# Reshaping a nanobody against a bacterial anti-sigma factor antagonist

The surface this nanobody covers on its target, a bacterial anti-sigma factor antagonist, is mostly helical. Leucines, isoleucines and a valine form a hydrophobic patch, with polar and charged residues among and around them.

Target sequence: MDFESTSERILVLGIKELTSANAAAVKDDVRRCIRPGHRALDIDMSDVRILDSSGLGTLIALHKVMCQQNGLVRIMNPTPIVEQVLELTRLHRLLEITRQ

Starting nanobody: QVQLQESGGGLVQPGGSLRLSCAASGFTSGVLAEYWVRQAPEKGLEWVSTILEALGFTYYKDSVKGRFTVSRDNAKNTLYLQMNSLKPEDAAQYYCATLIMTGGLYEYRGQGTQVTVSS

Here is the predicted structure of the unmutated complex.
Amino acid sequence: MDFESTSERILVLGIKELTSANAAAVKDDVRRCIRPGHRALDIDMSDVRILDSSGLGTLIALHKVMCQQNGLVRIMNPTPIVEQVLELTRLHRLLEITRQ
Amino acid sequence: QVQLQESGGGLVQPGGSLRLSCAASGFTSGVLAEYWVRQAPEKGLEWVSTILEALGFTYYKDSVKGRFTVSRDNAKNTLYLQMNSLKPEDAAQYYCATLIMTGGLYEYRGQGTQVTVSS
């Protein structure tokens, strides 16, 4: 898992899954990299094929952190199954889905 | 395999309250989310509320925030929707649904229960 950061944006790369196996560690590592000036947390999910309730919990926790500093979380390039989960749960109302 | 049965609908006056129930039976491992949707005759399916029970997280369509509360009783494997301050626009067939991830993504939905709000 890798990070790219500017003064306004943090990008999380290299996530292969987001499940009970790693969700808490991902949450903690990403929180440590968030700075008060960040307005966007972008998470590349192009390789994530497995997402369970622990993974959803990490996304919701990071959403709350970004909301506290008037920012947002963007889910980049979700796989079809992850996109369907976000849409059916209506979490796409809280998390912005982007493709690029 | 999973069966959902809604109940608790009926006729209520504007400003009244109803509590809907959704009893689940069958296999329930891998539940990601449970939610309520509704359908009025001239509309398609409209999302109302979601609960992520394992996370203790609930969220709502803006027009029902503060009036509706989704909850669950794990011992009874039953989902609830408490509806207060009902408006004519809330009249619809209400369905509960369960989203399950078990090697694939599956959505199960009940037959629905009718909510009618008299003017």

Every structure here, and every gain, loss or tie in affinity, is a computed estimate rather than a measurement. Numbering runs sequentially along each chain and follows no antibody scheme. Each trial mutates the incumbent, the best binder so far, and its mutations are kept only if they improve on it.

## p.Leu99Phe/p.Leu105Tyr

Does the p.Leu99Phe/p.Leu105Tyr variant lose affinity for the target? Yes, a large loss is predicted. In CDR3, Leu99 rests on target Leu88, and Leu105 on target Ile81, Gln84 and Val85. Phe99 adds target Val85, while Tyr105 trades Gln84 for a hydrogen bond to the target's Leu51 backbone. However, binder Met101 leaves target Ile81, and binder Asp62 loses its salt bridge to target Arg93. Two aromatic rings may be too bulky here.

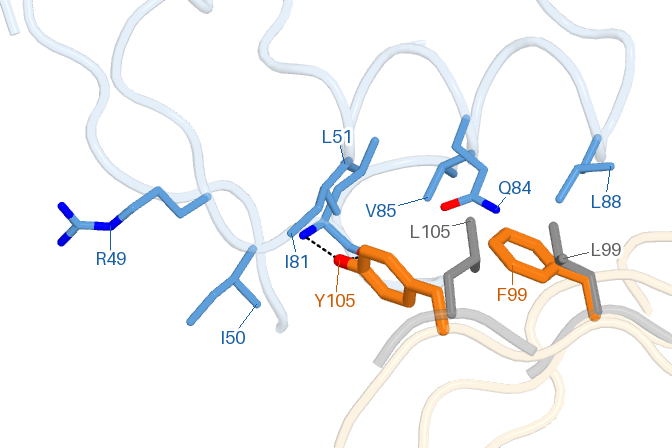
p.Leu99Phe/p.Leu105Tyr near target Leu51, Ile81, Val85 and Leu88, with old side chains gray, new ones orange and target residues blue. Throughout, dashed lines are the polar contacts of just the one model drawn; the text follows the consensus of the predictions, so the two can differ.

## p.Tyr35Phe/p.Tyr59Val

Would p.Tyr35Phe/p.Tyr59Val outcompete the incumbent? No, it is predicted to lose by a wide margin. Phe35 in CDR1 settles against target Leu88, which the tyrosine only grazes. In CDR2, Tyr59 lies against target Thr89, Arg90 and Leu91 and hydrogen-bonds to the Thr89 backbone. Val59 holds none of these, probably because it is too short.

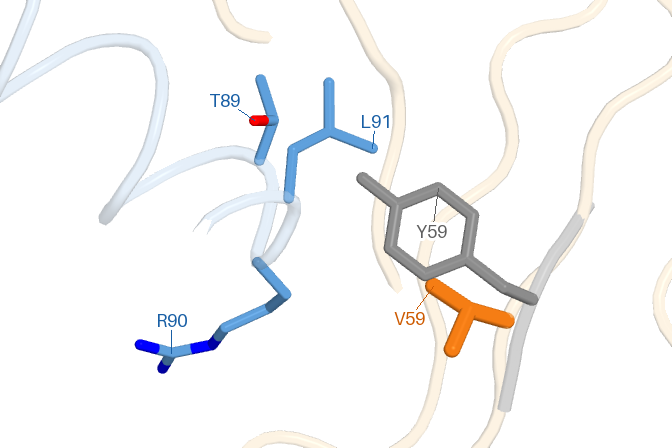
p.Tyr59Val beside target Thr89, Arg90 and Leu91.

## p.Ala54Thr/p.Leu55Tyr

Imagine a binder that differs from the incumbent only by p.Ala54Thr/p.Leu55Tyr. How would its affinity compare? It is predicted to be roughly unchanged. Neither residue at CDR2 position 54 steadily touches the target. Leu55 meets target Leu56 and Gly57, whereas Tyr55 keeps Gly57 and hydrogen-bonds to the backbone of target Ser53 and Ser54. The binder's Asp62 salt bridge disappears, perhaps offsetting the new bonds.

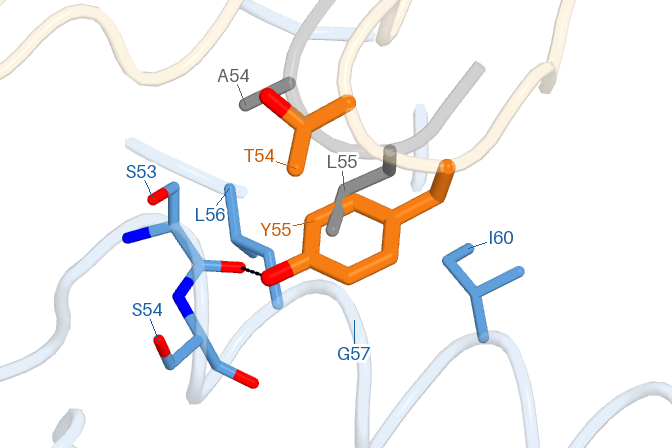
p.Ala54Thr/p.Leu55Tyr with target Ser53, Ser54, Leu56 and Gly57.

## p.Leu32Pro/p.Leu55Ile

Does p.Leu32Pro/p.Leu55Ile cost affinity? No, predicted affinity is preserved. Leu32 in CDR1 touches target Asp52, Leu56 and Val85, of which proline retains only Asp52. Binder Ile55 keeps only target Gly57. Other contacts shift both ways, and new packing of binder Leu52, Phe57 and Tyr59 against target leucines may compensate.

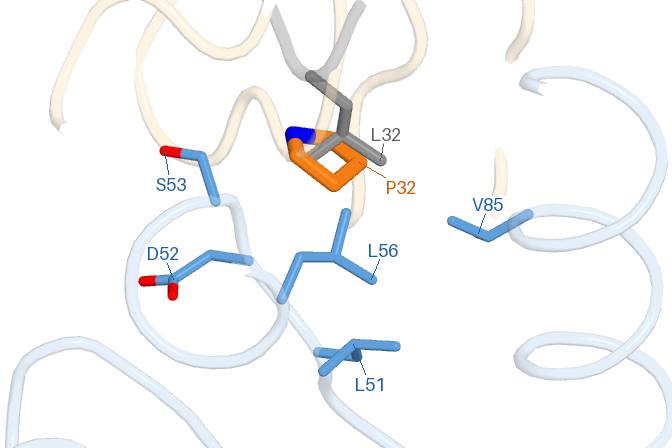
p.Leu32Pro near target Asp52, Leu56 and Val85.

## p.Ala33Ser/p.Glu107Gly

Would p.Ala33Ser/p.Glu107Gly beat the incumbent to the target? No, it is expected to fall far behind. Ala33 in CDR1 sits against target Thr89, and Glu107 in CDR3 brushes target Leu88. The variant cannot be placed reliably, so its contacts are unknown. Serine adds polarity and glycine loosens a loop, and either could contribute.

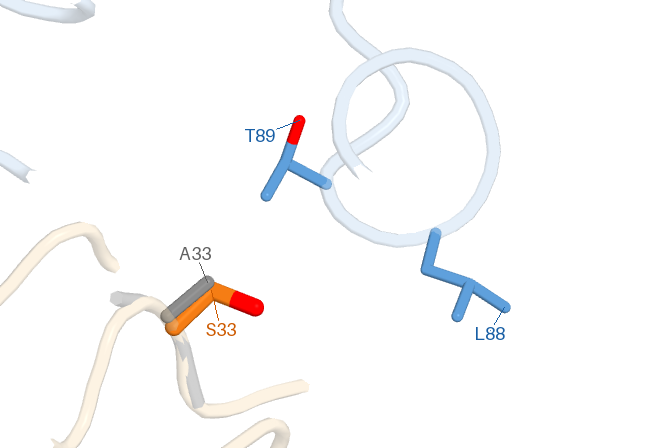
p.Ala33Ser with target Leu88 and Thr89.

## p.Tyr59Val/p.Leu105Met

Suppose the only changes are p.Tyr59Val/p.Leu105Met. Where would affinity stand? Far below the incumbent's, by prediction. Binder Met105 shifts from target Ile81 to Leu88, keeping Gln84 and Val85. Binder Val59 merely skims target Thr89 and Arg90, and the hydrogen bonds from binder positions 50 and 59 to the Thr89 backbone both vanish. Val59 now features in two heavy losses, which makes it the likelier cause, though it is never tested alone.

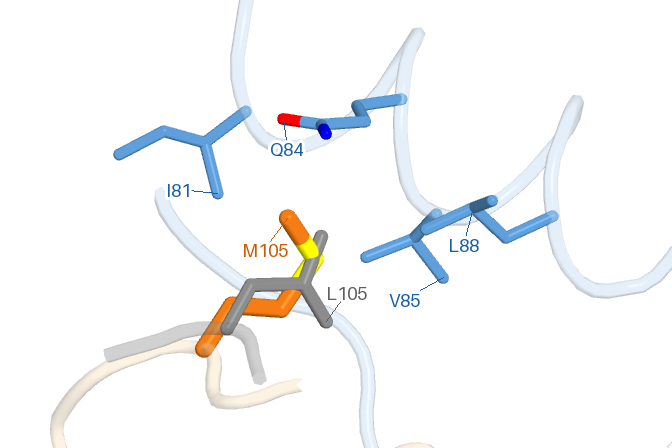
p.Leu105Met beside target Ile81, Gln84, Val85 and Leu88.

## p.Phe57Met/p.Leu99Phe

Is affinity lost with p.Phe57Met/p.Leu99Phe? Yes, the computed drop is large. Phe57 in CDR2 spans target Ile60, Lys64 and Leu94, while binder Leu99 meets target Leu88. No dependable model of the new complex emerges. Flexible methionine may replace the flat ring poorly, and Phe99 may crowd its site.

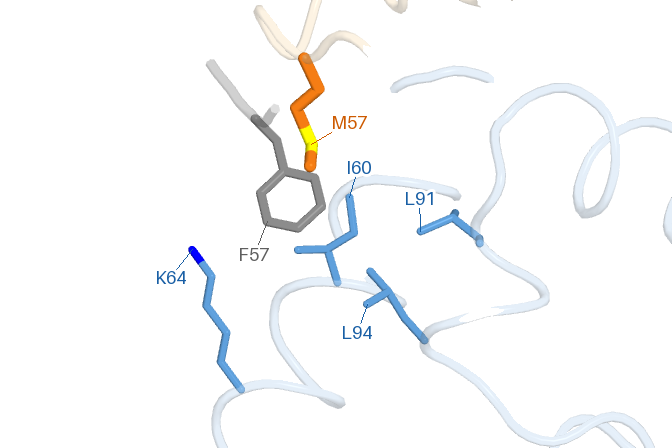
p.Phe57Met among target Ile60, Lys64, Leu91 and Leu94.

## p.Thr50Arg/p.Leu105Asn

Could p.Thr50Arg/p.Leu105Asn outcompete the incumbent? No, it is predicted to bind far more weakly. Thr50 in CDR2 hydrogen-bonds to the target's Thr89 backbone, a close approach that long, charged arginine may not manage. Asparagine puts a polar amide where binder Leu105 covers target Ile81 and Val85. Both explanations are tentative, since the variant's placement is uncertain.

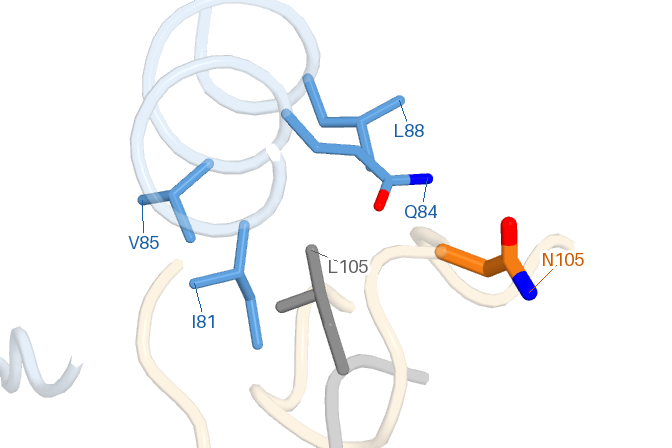
p.Leu105Asn laid onto the earlier design's pose, near target Ile81, Gln84, Val85 and Leu88.

## p.Leu55Val/p.Thr102Asn

Picture the incumbent with just p.Leu55Val/p.Thr102Asn. How would its affinity compare? It is predicted to be higher, and this variant becomes the incumbent. Binder Val55 keeps target Gly57 but releases Leu56, and CDR3 position 102 has no lasting contact before or after. Binder Leu105 also leaves target Ile81. These contacts do not explain the gain.

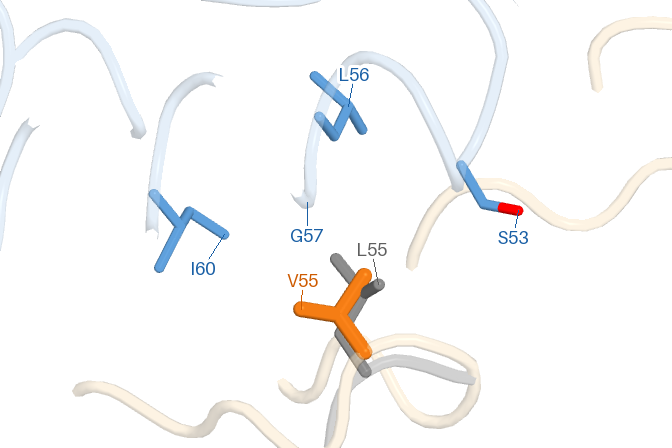
p.Leu55Val near target Ser53, Leu56, Gly57 and Ile60.

## p.Leu32Ile/p.Thr50Leu/p.Phe57Gly/p.Glu107Asp

Does p.Leu32Ile/p.Thr50Leu/p.Phe57Gly/p.Glu107Asp weaken binding? Yes, predicted affinity falls steeply. The mutations at 32 and 107 are chemically mild, but Leu50 lacks the hydroxyl that bonds to target Thr89, and Gly57 removes the ring covering target Ile60, Lys64 and Leu94. Those two are the natural suspects, although there is no trustworthy structure to check them against.

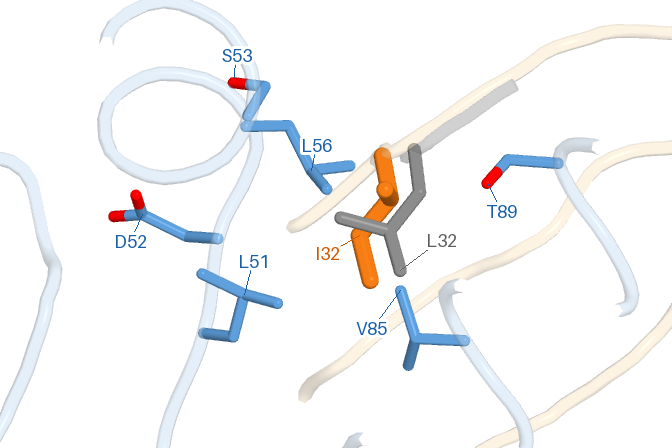
p.Leu32Ile with target Asp52, Ser53, Leu56 and Val85.

## p.Glu34Gln/p.Tyr59Phe

Would p.Glu34Gln/p.Tyr59Phe outcompete the incumbent? Yes, it is predicted to, and both mutations carry forward. Binder Phe59 gives up the tyrosine's hydrogen bond and packing with target Thr89 but stays on Arg90, Leu91 and Leu94, suggesting that the ring matters more than the hydroxyl. Gln34 removes a CDR1 charge and, like the glutamate, makes no steady contact. Binder Ala54 now meets target Ser53, and binder Leu105 regains target Ile81. Neither mutation can be credited alone.

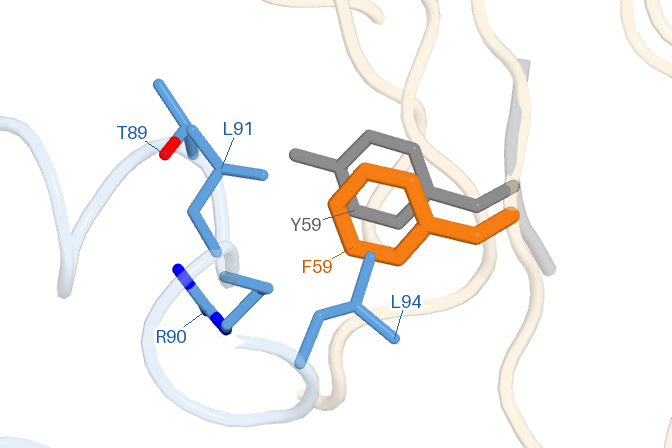
p.Tyr59Phe beside target Thr89, Arg90, Leu91 and Leu94.

## p.Ala33Leu/p.Val55Glu

Imagine adding only p.Ala33Leu/p.Val55Glu. What happens to affinity? It is computed to be much lower. In the incumbent, Ala33 lightly touches target Thr89, and Val55 grazes target Gly57 and Ile60. The variant finds no convincing position on the target. Leucine may not fit the alanine's space, or glutamate may be unwelcome beside a nonpolar surface.

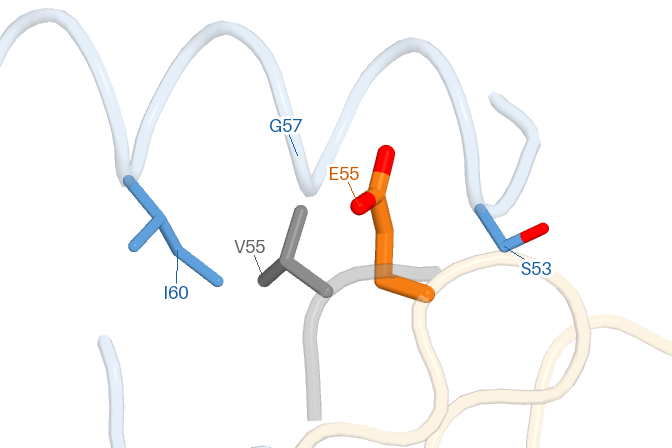
p.Val55Glu near target Ser53, Gly57 and Ile60.

## p.Leu32Asp/p.Val55Tyr

Does the p.Leu32Asp/p.Val55Tyr variant lose affinity? Yes, the predicted loss is large. Binder Asp32 keeps target Ser53 but drops Asp52, Leu56 and Val85. Binder Tyr55 bonds to the Ser53 backbone and leans on target Gly57 and Ile60, while binder Thr50 loses its hydrogen bond. Since Tyr55 and Pro32 are each tolerated in earlier pairs, the likelier trouble is a negative charge near the target's Asp52 and hydrophobic patch.

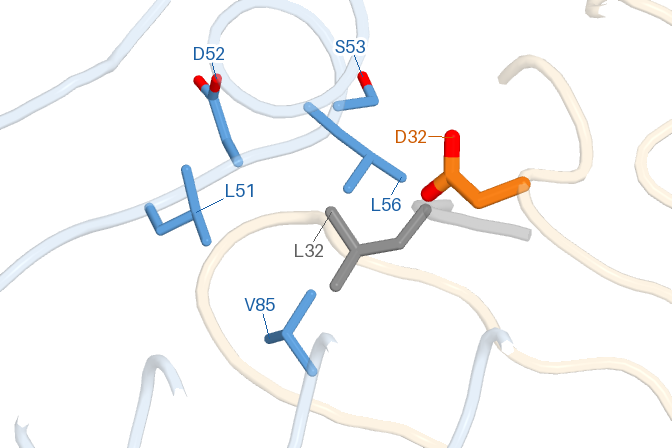
p.Leu32Asp with target Asp52, Ser53, Leu56 and Val85.

## p.Leu52Ile/p.Phe57Met

Would p.Leu52Ile/p.Phe57Met win the target from the incumbent? No, it is expected to lose. In CDR2, Leu52 contacts target Ile60 and Leu91, whereas Ile52 meets target Thr89 instead. Binder Met57 holds target Ile60 and Leu94 but misses Lys64. The binder's Asp62 salt bridge returns, yet its Thr50 hydrogen bond goes. Both replacements are hydrophobic, so shape appears to matter too.

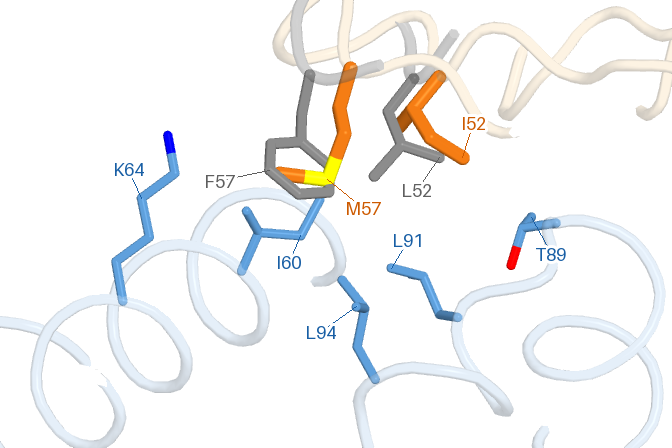
p.Leu52Ile/p.Phe57Met among target Ile60, Lys64, Thr89, Leu91 and Leu94.

## p.Phe59Tyr/p.Met101Leu

Take a binder differing only by p.Phe59Tyr/p.Met101Leu. How would it compare? Its predicted affinity is about the same. Binder Tyr59 recovers the hydrogen bond to target Thr89. In CDR3, Leu101 keeps the methionine's contact with target Ile81 and adds target Leu51, while binder Leu105 slips off Ile81. Either aromatic ring seems workable at 59.

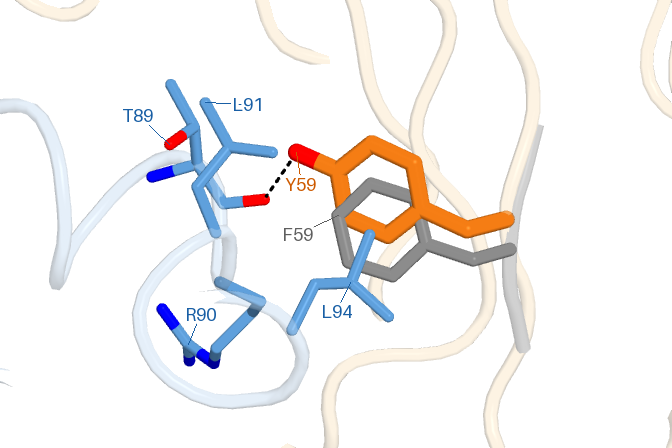
p.Phe59Tyr beside target Thr89, Arg90, Leu91 and Leu94.

## p.Val55Gly/p.Thr58Ser/p.Gly103Arg/p.Tyr106His

Does p.Val55Gly/p.Thr58Ser/p.Gly103Arg/p.Tyr106His cost affinity? No, it brings a predicted gain and becomes the incumbent. Binder Gly55 abandons valine's faint touch on target Gly57 and Ile60, and the other three positions have no stable contact before or after. Binder Ala54 exchanges packing on target Ser53 for a backbone hydrogen bond to it. Glycine may let CDR2 bend into that bond, but the four mutations cannot be separated.

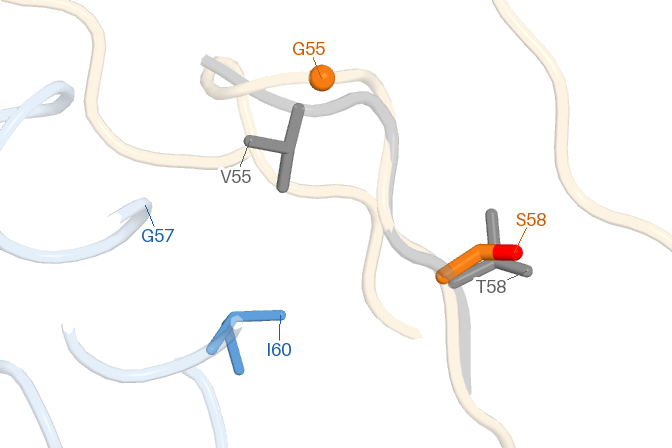
p.Val55Gly/p.Thr58Ser with target Gly57 and Ile60.

## The resulting nanobody

This last incumbent is the best design overall, with a confidently modelled interface and far better predicted binding than the start. It carries p.Glu34Gln/p.Leu55Gly/p.Thr58Ser/p.Tyr59Phe/p.Thr102Asn/p.Gly103Arg/p.Tyr106His.

Final sequence: QVQLQESGGGLVQPGGSLRLSCAASGFTSGVLAQYWVRQAPEKGLEWVSTILEAGGFSFYKDSVKGRFTVSRDNAKNTLYLQMNSLKPEDAAQYYCATLIMNRGLHEYRGQGTQVTVSS

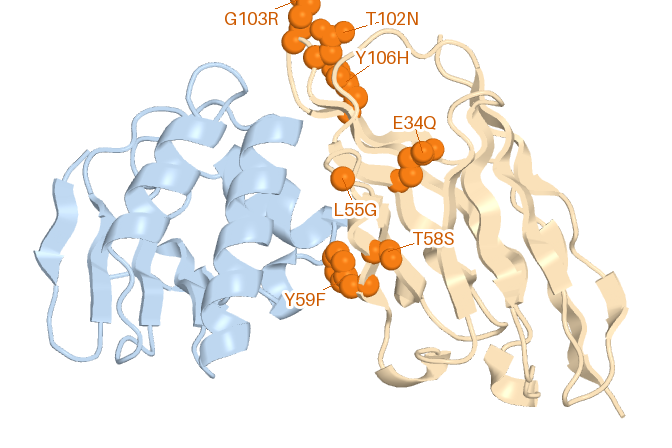
The whole final complex, with the target pale blue, the binder pale orange and side chains that differ from the start as orange spheres.

## What does this target want from a binder?

The predictions favor aromatic rings at two CDR2 positions: phenylalanine at 57, over target Ile60, Lys64 and Leu94, and phenylalanine or tyrosine at 59, over target Arg90, Leu91 and Leu94. Nearby, they favor binder Thr50 for its hydrogen bond to the target's Thr89 backbone, and binder Leu52 against target Ile60 and Leu91. Framework Trp47, never varied, covers target Arg90 and Arg93.

They also favor aliphatic side chains at binder positions 32, 99, 101 and 105, which together cover target Leu56, Ile81, Val85 and Leu88. Binder position 33 is safest as alanine, while 55 accepts several uncharged residues and needs no side chain at all.

Because the mutations come in groups, the cautions are inferences. The predictions disfavor removing the ring at 57 or 59, replacing Thr50, placing acids at 32 or 55, and putting aromatic bulk at 99 and 105. Nor do they reliably reward extra contacts: most of the retained mutations lie at positions with no steady hold on the target.